# A nanobody against a UPF0235 protein, swap by swap

The starting design is a nanobody that lays its CDR3 loop along a strand of its target, while CDR1 and CDR2 rest against neighbouring helices and loops. The target is UPF0235 protein H7039_15400, from a Bryobacteraceae bacterium.

Target sequence: MVELLARLRLEGSLTLTLKVVPKSSCDEVIGFLDNGSLKVKVTAAPDKGKANAAVCALLASAFGVAQSKVELLRGLSSSTKQVRISA

Starting nanobody: QVQLQESGGGLEQPGGSLRLSCATSGVTGSIWNIGWYRQAPGKQRELVATFVNDDYINYADFVEGRFTISRDNAKNTVYLQMNGLRPEDTAVYYCHAILESPSTGSLRQYWGQGTQVTVSS

Co-folded model of the target and the binder:
Amino acid sequence: MVELLARLRLEGSLTLTLKVVPKSSCDEVIGFLDNGSLKVKVTAAPDKGKANAAVCALLASAFGVAQSKVELLRGLSSSTKQVRISA
Amino acid sequence: QVQLQESGGGLEQPGGSLRLSCATSGVTGSIWNIGWYRQAPGKQRELVATFVNDDYINYADFVEGRFTISRDNAKNTVYLQMNGLRPEDTAVYYCHAILESPSTGSLRQYWGQGTQVTVSS
């Protein structure tokens, strides 16, 4: 996470592939899987709008940016998603 | 058990000031982020100000230099000094933290109960 935060500041944006687990007990960024995806847990239900909004909010929180700086690029209906985070 | 407890909210006049406090307890890992969010009726919760890791402080644009975040590590407390208050600052203000697990390095999000700030028109 420290390296990603530094890259965001240096390059102005990041694109990440996520594996999302909805209906979890907490909102948590777990870490990278072997395939390079970032595993993320959210408490929100798997309804498309709720889980997607919660994922964007959690990433915005973790990177300390406004939620509008986190854009869902792909995977609106999938547990595998792609997001862009802007500084 | 991690707890974030806010205090210092209340009613103020436009142009007035308030200082919010957030006492942290039960933290066993390191603090990744700690700061303040707010939620006005009918709106989404939004960032106000946060410490981001050890690197910097991020303020929302609407703060416009009116609010200052600070911390006292000896008291495990983070503060939000709010000056130049406006009616649109009326909201519930939440302490927010992201804590890093000492065993796994995962980042877990925590919220306080909130403290009401009301700025009269």

Numbering is sequential along each chain, with no antibody scheme. All structures and binding effects here are computed predictions, not laboratory measurements.

In CDR3, Leu107 and Gln109 pair their backbones with target Val29 and Asp27, and Arg108 forms a salt bridge with target Glu28. Binder Ile98 sits against target Ser61 and Ala62. Trp32 of CDR1 covers target Met1, Val2 and Leu5, and CDR2 reaches target Leu5, Arg9 and Gly64. Each variant is built on the reference, the best design so far, and compared with it.

## The CDR3 strand and the CDR1 patch

Does phenylalanine in place of Leu107 strengthen the binder's hold on the target?

Prediction: No, binding stays roughly where it was. Both hydrophobic side chains lie against target Met1, and the backbone hydrogen bond to target Val29 remains. The reference keeps leucine.

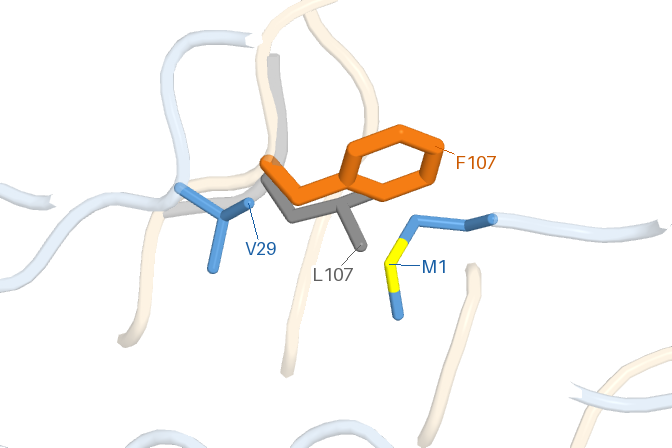
Phenylalanine in place of Leu107 near target Met1 and Val29, with the old side chain gray, the new one orange and target residues blue. Throughout, dashed lines are the polar contacts of just the one model drawn; the text follows the consensus of the predictions, so the two can differ.

Is it correct to say that the variant with asparagine in place of Arg108 outperforms the reference?

Prediction: Incorrect; it underperforms badly. Arginine lies along target Cys26 and Glu28 and pairs with the latter's negative charge. Short, neutral asparagine cannot make that salt bridge, which may be why the variant has no reliable placement on the target.

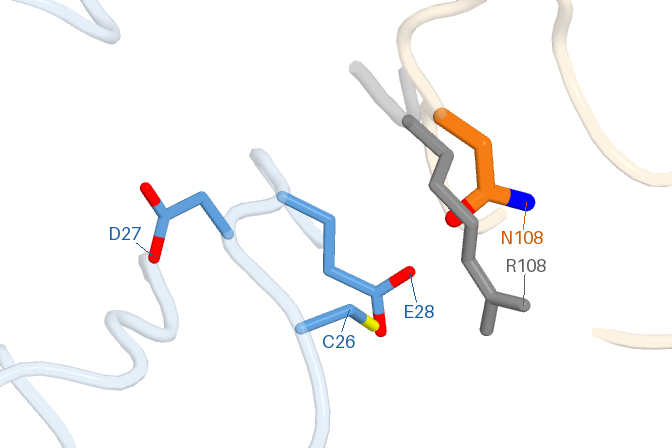
Asparagine in place of Arg108, with target Cys26, Asp27 and Glu28.

Take arginine in place of binder Ser30 together with phenylalanine in place of Trp32. Which bin does this variant belong in: stronger binder, weaker binder or no change?

Prediction: Stronger binder, and the new reference. Ser30 has no steady contact, and arginine only grazes target Val2. Phenylalanine keeps target Met1 and Leu5 but gives up tryptophan's contact with Val2 and its hydrogen bond to the Ala62 backbone.

Elsewhere, binder Leu47, Thr50 and His96 settle against target Val65, Gly64 and Ser61 respectively, while binder Tyr37 loses its hydrogen bond to Ser61. The nanobody may be seating itself better, but neither swap alone can take the credit.

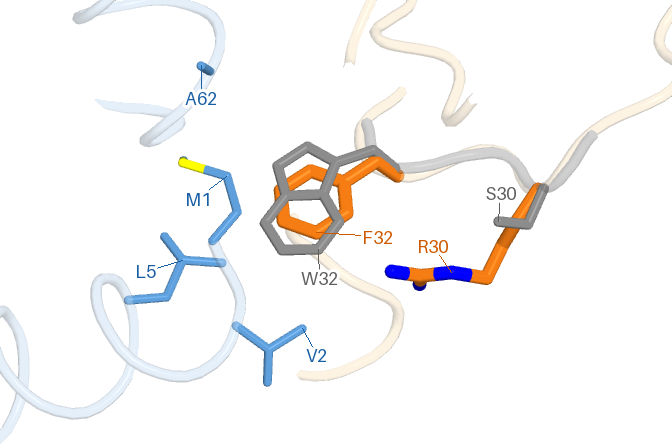
Phenylalanine in place of Trp32 and arginine in place of Ser30, with target Met1, Val2, Leu5 and Ala62.

## The Gly64 loop and the rest of the footprint

Does the variant with aspartate in place of binder Asn58 bind more tightly than the reference?

Prediction: No; binding is far weaker. Asparagine hydrogen-bonds to the backbone of target Gly64, whereas the aspartate variant finds no dependable pose. Aspartate has a similar shape but is charged and cannot donate a hydrogen bond, probably a poor match for a backbone carbonyl.

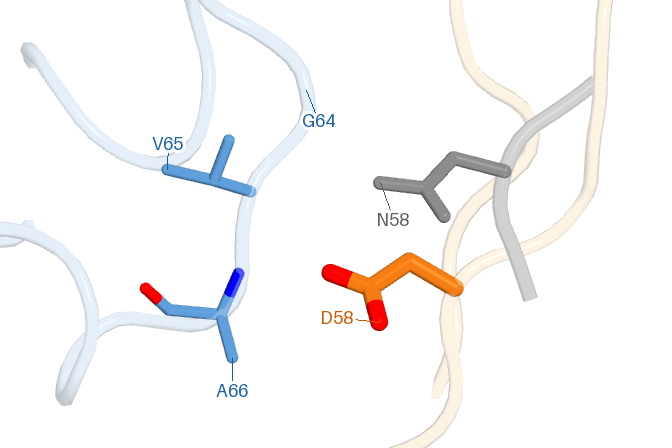
Aspartate in place of Asn58, with target Gly64, Val65 and Ala66.

Does tryptophan in place of Tyr56 strengthen the binder's grip?

Prediction: No, binding stays about the same. Either ring rests on target Arg9, as aromatic faces often do on arginine, and the larger one finds no extra partner. Tyrosine stays.

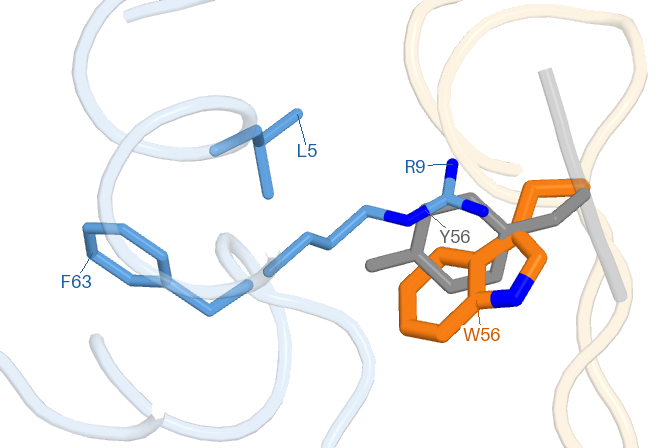
Tryptophan in place of Tyr56, with target Leu5, Arg9 and Phe63.

Is it correct that phenylalanine in place of Leu107, now alongside binder Arg30 and Phe32, outperforms the reference?

Prediction: Correct; it outperforms the reference and replaces it. Position 107 still touches target Met1 and bonds to the Val29 backbone. Binder Gln109 gains packing on target Asp27, while Phe32 slips off target Leu5.

The same swap is neutral in the starting design, so its value seems to depend on its surroundings. Positions 32 and 107 both touch Met1, and the two phenylalanines may fit around it well together.

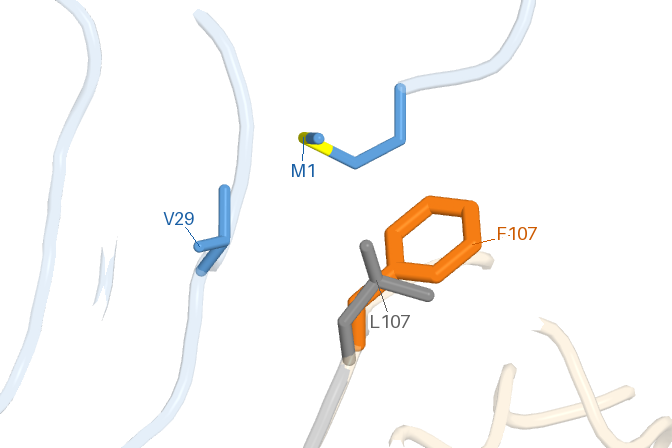
Phenylalanine in place of Leu107, with target Met1 and Val29.

Sort leucine in place of Asn33, combined with arginine in place of Asn58: stronger, weaker or unchanged?

Prediction: Much weaker binder. Asn33 hydrogen-bonds to the backbone of target Ser61 and Ala62, while leucine can only lean on Ala62. Arginine keeps the bond to target Gly64 and packs there too. However, binder Val52 leaves target Leu5, and His96 and Ile98 leave Ser61. The lost backbone bonds or arginine's bulk could be responsible.

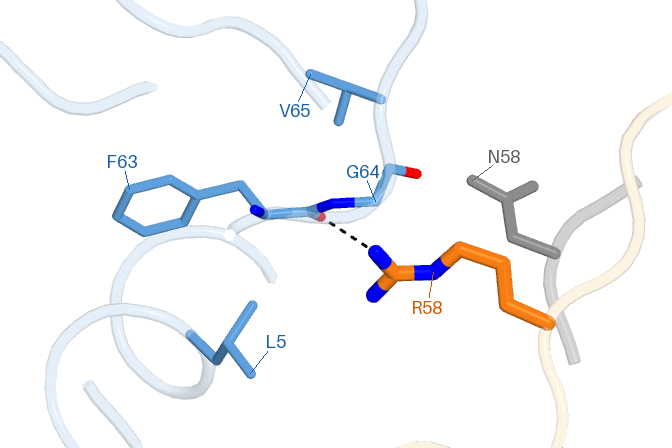
Arginine in place of Asn58, with target Leu5, Phe63, Gly64 and Val65.

With threonine in place of Asn58, does the binder hold the target more tightly?

Prediction: Yes, it binds more tightly, and this becomes the reference. Threonine makes a hydrogen bond to the target Gly64 backbone, just as asparagine does, so the contacts do not explain the gain. Perhaps its compact, branched side chain holds the donor more steadily.

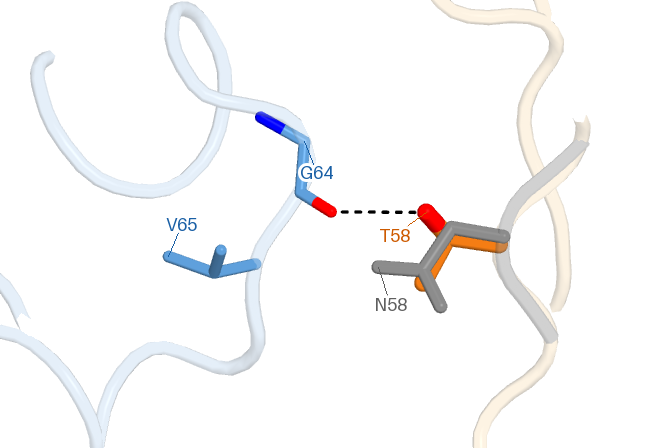
Threonine in place of Asn58, with target Gly64 and Val65.

## Around the target's N-terminus and acidic strand

Does aspartate in place of Phe32 strengthen binding?

Prediction: No, binding gets much weaker. In the reference, the ring covers target Met1 and Val2; with aspartate, no trustworthy pose emerges. A small, charged group is probably a poor partner for these greasy side chains.

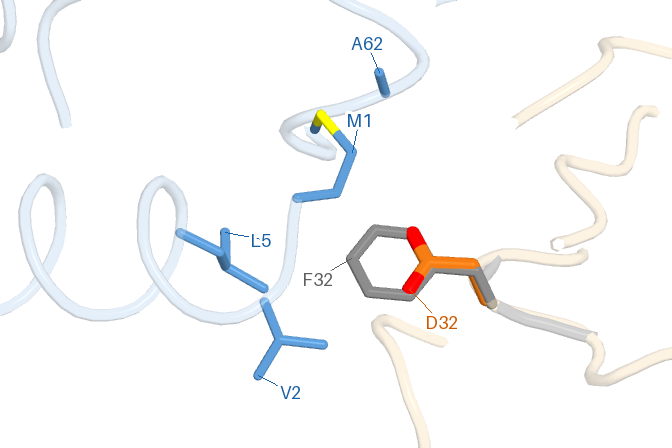
Aspartate in place of Phe32, laid onto the earlier design's pose, with target Met1, Val2, Leu5 and Ala62.

Would it be correct to say that arginine in place of Tyr56, plus aspartate in place of Gln109, beats the reference?

Prediction: Incorrect; the variant falls far short and has no convincing pose. Tyr56 rests on target Arg9. Gln109 hydrogen-bonds to target Asp27 and Ser61 and packs against Asp27 and Leu58. Each swap would bring like charges together, arginine by Arg9 and aspartate by Asp27, so either could do the damage.

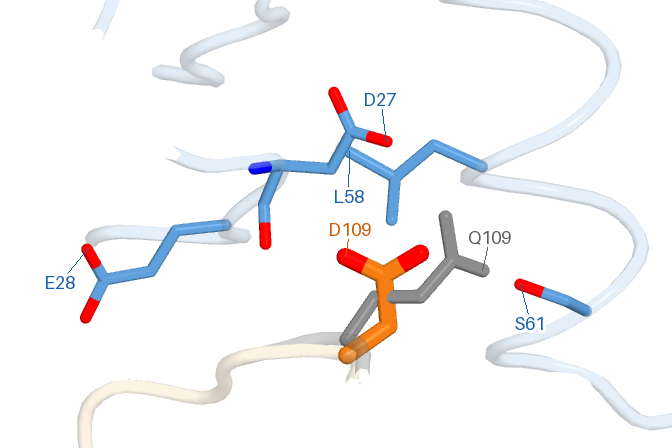
Aspartate in place of Gln109, laid onto the earlier design's pose, with target Asp27, Glu28, Leu58 and Ser61.

Where does glutamate in place of Val52, with tyrosine in place of Phe107, belong: stronger, weaker or no change?

Prediction: Far weaker binder. Val52 and Phe107 touch target Leu5 and Met1 respectively, but the variant cannot be placed with confidence. Both swaps add polarity at hydrophobic contacts. The charge seems the harsher change, though the pair cannot tell us that.

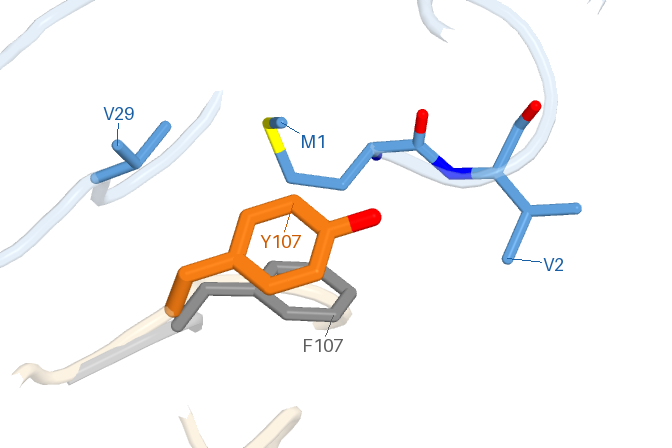
Tyrosine in place of Phe107, laid onto the earlier design's pose, with target Met1, Val2 and Val29.

Does the variant with leucine in place of Arg108 bind more tightly than the reference?

Prediction: No; binding is weaker. Leucine preserves the packing on target Cys26 and Glu28 but loses the salt bridge. Asparagine's drop at this position is steeper, suggesting that arginine contributes through both its long carbon chain and its charge.

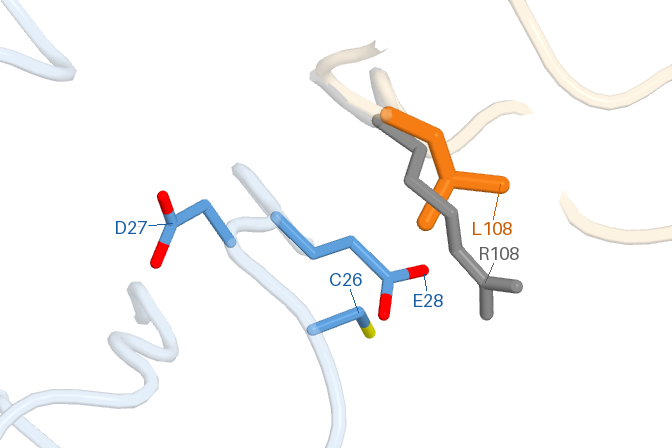
Leucine in place of Arg108, with target Cys26, Asp27 and Glu28.

## CDR2 against the first helix

Does tyrosine in place of Val52 strengthen the hold on the target?

Prediction: No, binding gets weaker. Tyrosine keeps valine's contact with target Leu5 and adds hydrogen bonds to the backbone of Ala62, Phe63 and Gly64. Binder Phe32 also reaches target Ala62, and binder Asp54 forms a salt bridge with Arg9.

In exchange, binder Asn53 loses Leu5, Thr58 loses its bond to Gly64, and Ile98 loses Ser61. The large ring appears to displace contacts worth more than those it adds.

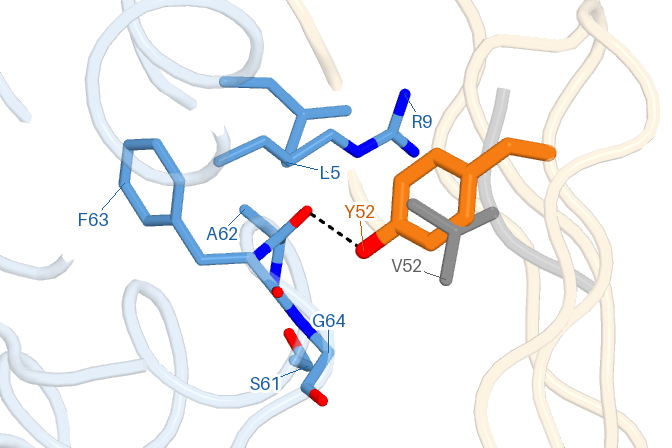
Tyrosine in place of Val52, with target Leu5, Arg9, Ser61, Ala62, Phe63 and Gly64.

Is it correct that phenylalanine in place of Tyr56 outperforms the reference?

Prediction: Incorrect; performance is on par, and tyrosine stays. Phenylalanine still rests on target Arg9 and also touches Leu5. Binder Thr58 gains packing on target Gly64, while Ile98 loses Ser61. With all three aromatics performing alike, the hydroxyl looks dispensable.

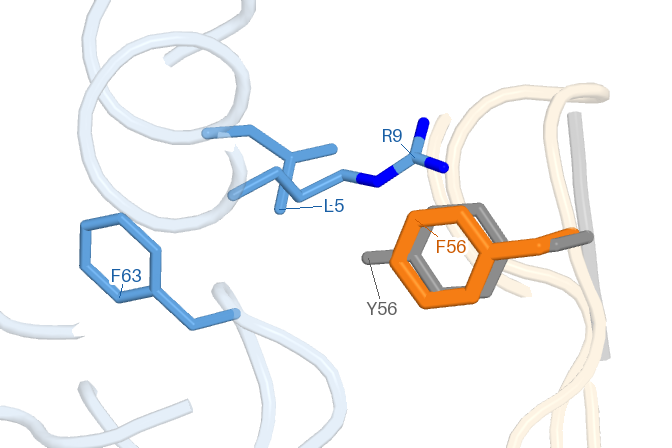
Phenylalanine in place of Tyr56, with target Leu5, Arg9 and Phe63.

## CDR3 between helix and strand

Sort tyrosine in place of Ile98 into a bin: stronger, weaker or unchanged?

Prediction: Much weaker binder. Isoleucine touches target Ser61 and Ala62. Tyrosine keeps both, extends to Val29 and Leu58, and hydrogen-bonds to the Leu58 backbone, while binder His96 comes away from Ser61. Crowding is a plausible cause, though the contacts alone do not account for so large a loss.

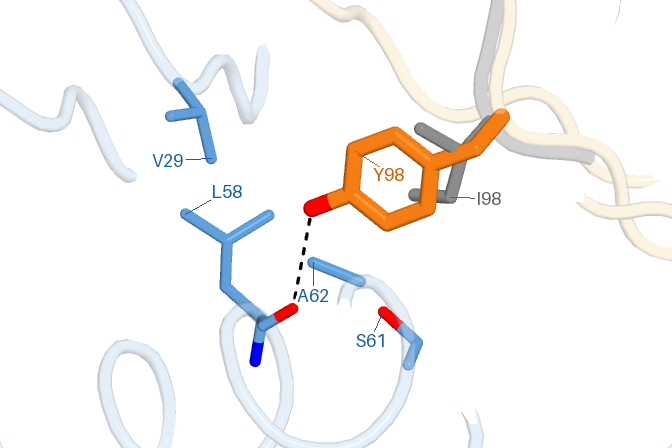
Tyrosine in place of Ile98, with target Val29, Leu58, Ser61 and Ala62.

With serine in place of both Ile98 and Arg108, is binding tighter than in the reference?

Prediction: No; binding is far weaker. Ser98 only brushes target Ala62, and Ser108 offers Glu28 a hydrogen bond instead of arginine's packing and salt bridge. Binder Asn53 also leaves target Leu5, and Thr58 and Gln109 each lose a hydrogen bond, to Gly64 and Asp27 respectively. Shrinking both side chains seems to loosen the whole interface, though we cannot divide the blame.

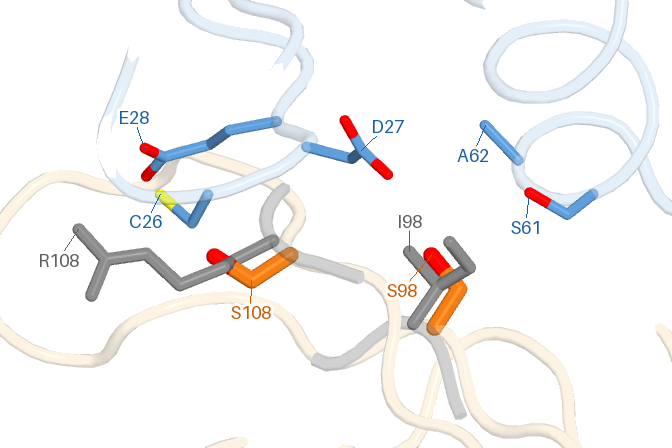
Serine in place of Arg108 and Ile98, with target Cys26, Asp27, Glu28, Ser61 and Ala62.

Does asparagine in place of Phe107 strengthen the binder's hold?

Prediction: No, binding weakens sharply, and no reliable pose remains. Asparagine could in principle keep the backbone bond to target Val29, so the likelier problem is the loss of hydrophobic cover for Met1.

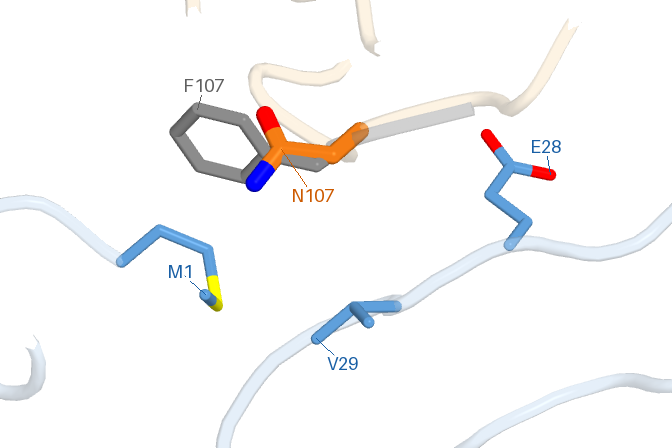
Asparagine in place of Phe107, laid onto the earlier design's pose, with target Met1, Glu28 and Val29.

Is it correct to say that proline in place of Phe107 outperforms the reference?

Prediction: Incorrect; it underperforms by a wide margin. Proline retains the contact with target Met1 and a backbone bond to Val29, but binder Phe32 loses Met1 and Val2. Binder Ser106 trades its hydrogen bond to target Glu28 for one to the Ile30 backbone, and Thr104 takes up Glu28. The small, rigid ring may reshape the loop and unsettle the hydrophobic patch.

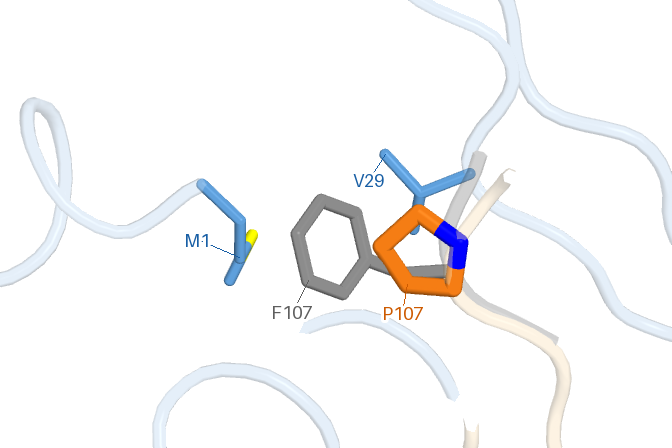
Proline in place of Phe107, with target Met1 and Val29.

Stronger, weaker or no change: where does leucine in place of Ile98 fall?

Prediction: Weaker binder. Leucine keeps target Ala62 but misses Ser61, and binder Asn53 loses target Leu5. The two side chains are isomers, so isoleucine's branch close to the backbone probably suits this spot better.

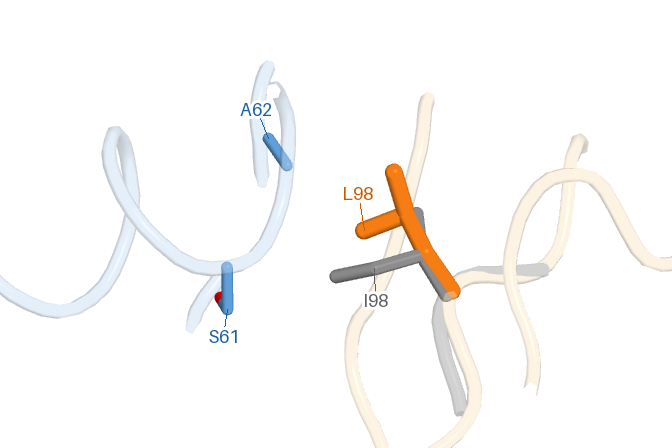
Leucine in place of Ile98, with target Ser61 and Ala62.

## The interface as a whole

The best design carries arginine in place of Ser30, phenylalanine in place of both Trp32 and Leu107, and threonine in place of Asn58. It is predicted to bind far better than the start, with a confidently modelled interface.

Final nanobody: QVQLQESGGGLEQPGGSLRLSCATSGVTGRIFNIGWYRQAPGKQRELVATFVNDDYITYADFVEGRFTISRDNAKNTVYLQMNGLRPEDTAVYYCHAILESPSTGSFRQYWGQGTQVTVSS

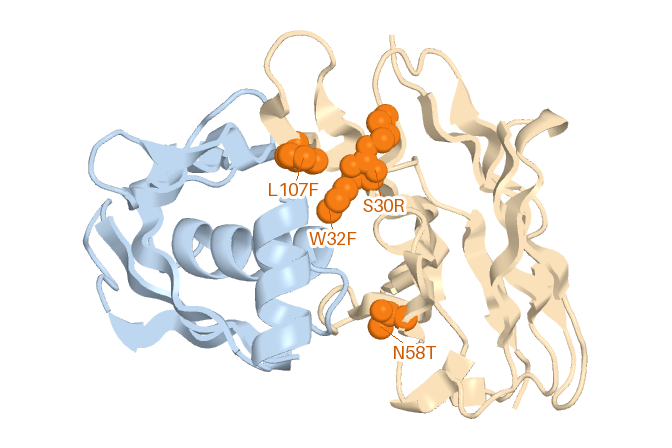
The whole final complex, with the target pale blue, the binder pale orange and side chains that differ from the start as orange spheres.

The predictions favor hydrophobic cover for target Met1 and Val2, best supplied here by binder Phe32 and Phe107. Along the target's acidic strand, they favor Arg108 against Glu28, with Ser106 and Gln109 retained and the backbone paired to Asp27 and Val29.

At target Ser61 and Ala62, the favored design keeps the close fit of Ile98 and the hydrogen bonds of Asn33. Target Gly64 prefers a small, neutral donor such as Thr58, and Leu5 a compact neighbour such as Val52. Any of the aromatics tried at binder position 56 serves for target Arg9.

The predictions argue against aspartate at binder positions 32 and 58, asparagine or proline at 107, and removing the charge at 108. Less directly, they warn against putting like charges face to face. They also disfavor tyrosine at 52 or 98, where new contacts come with weaker predicted binding.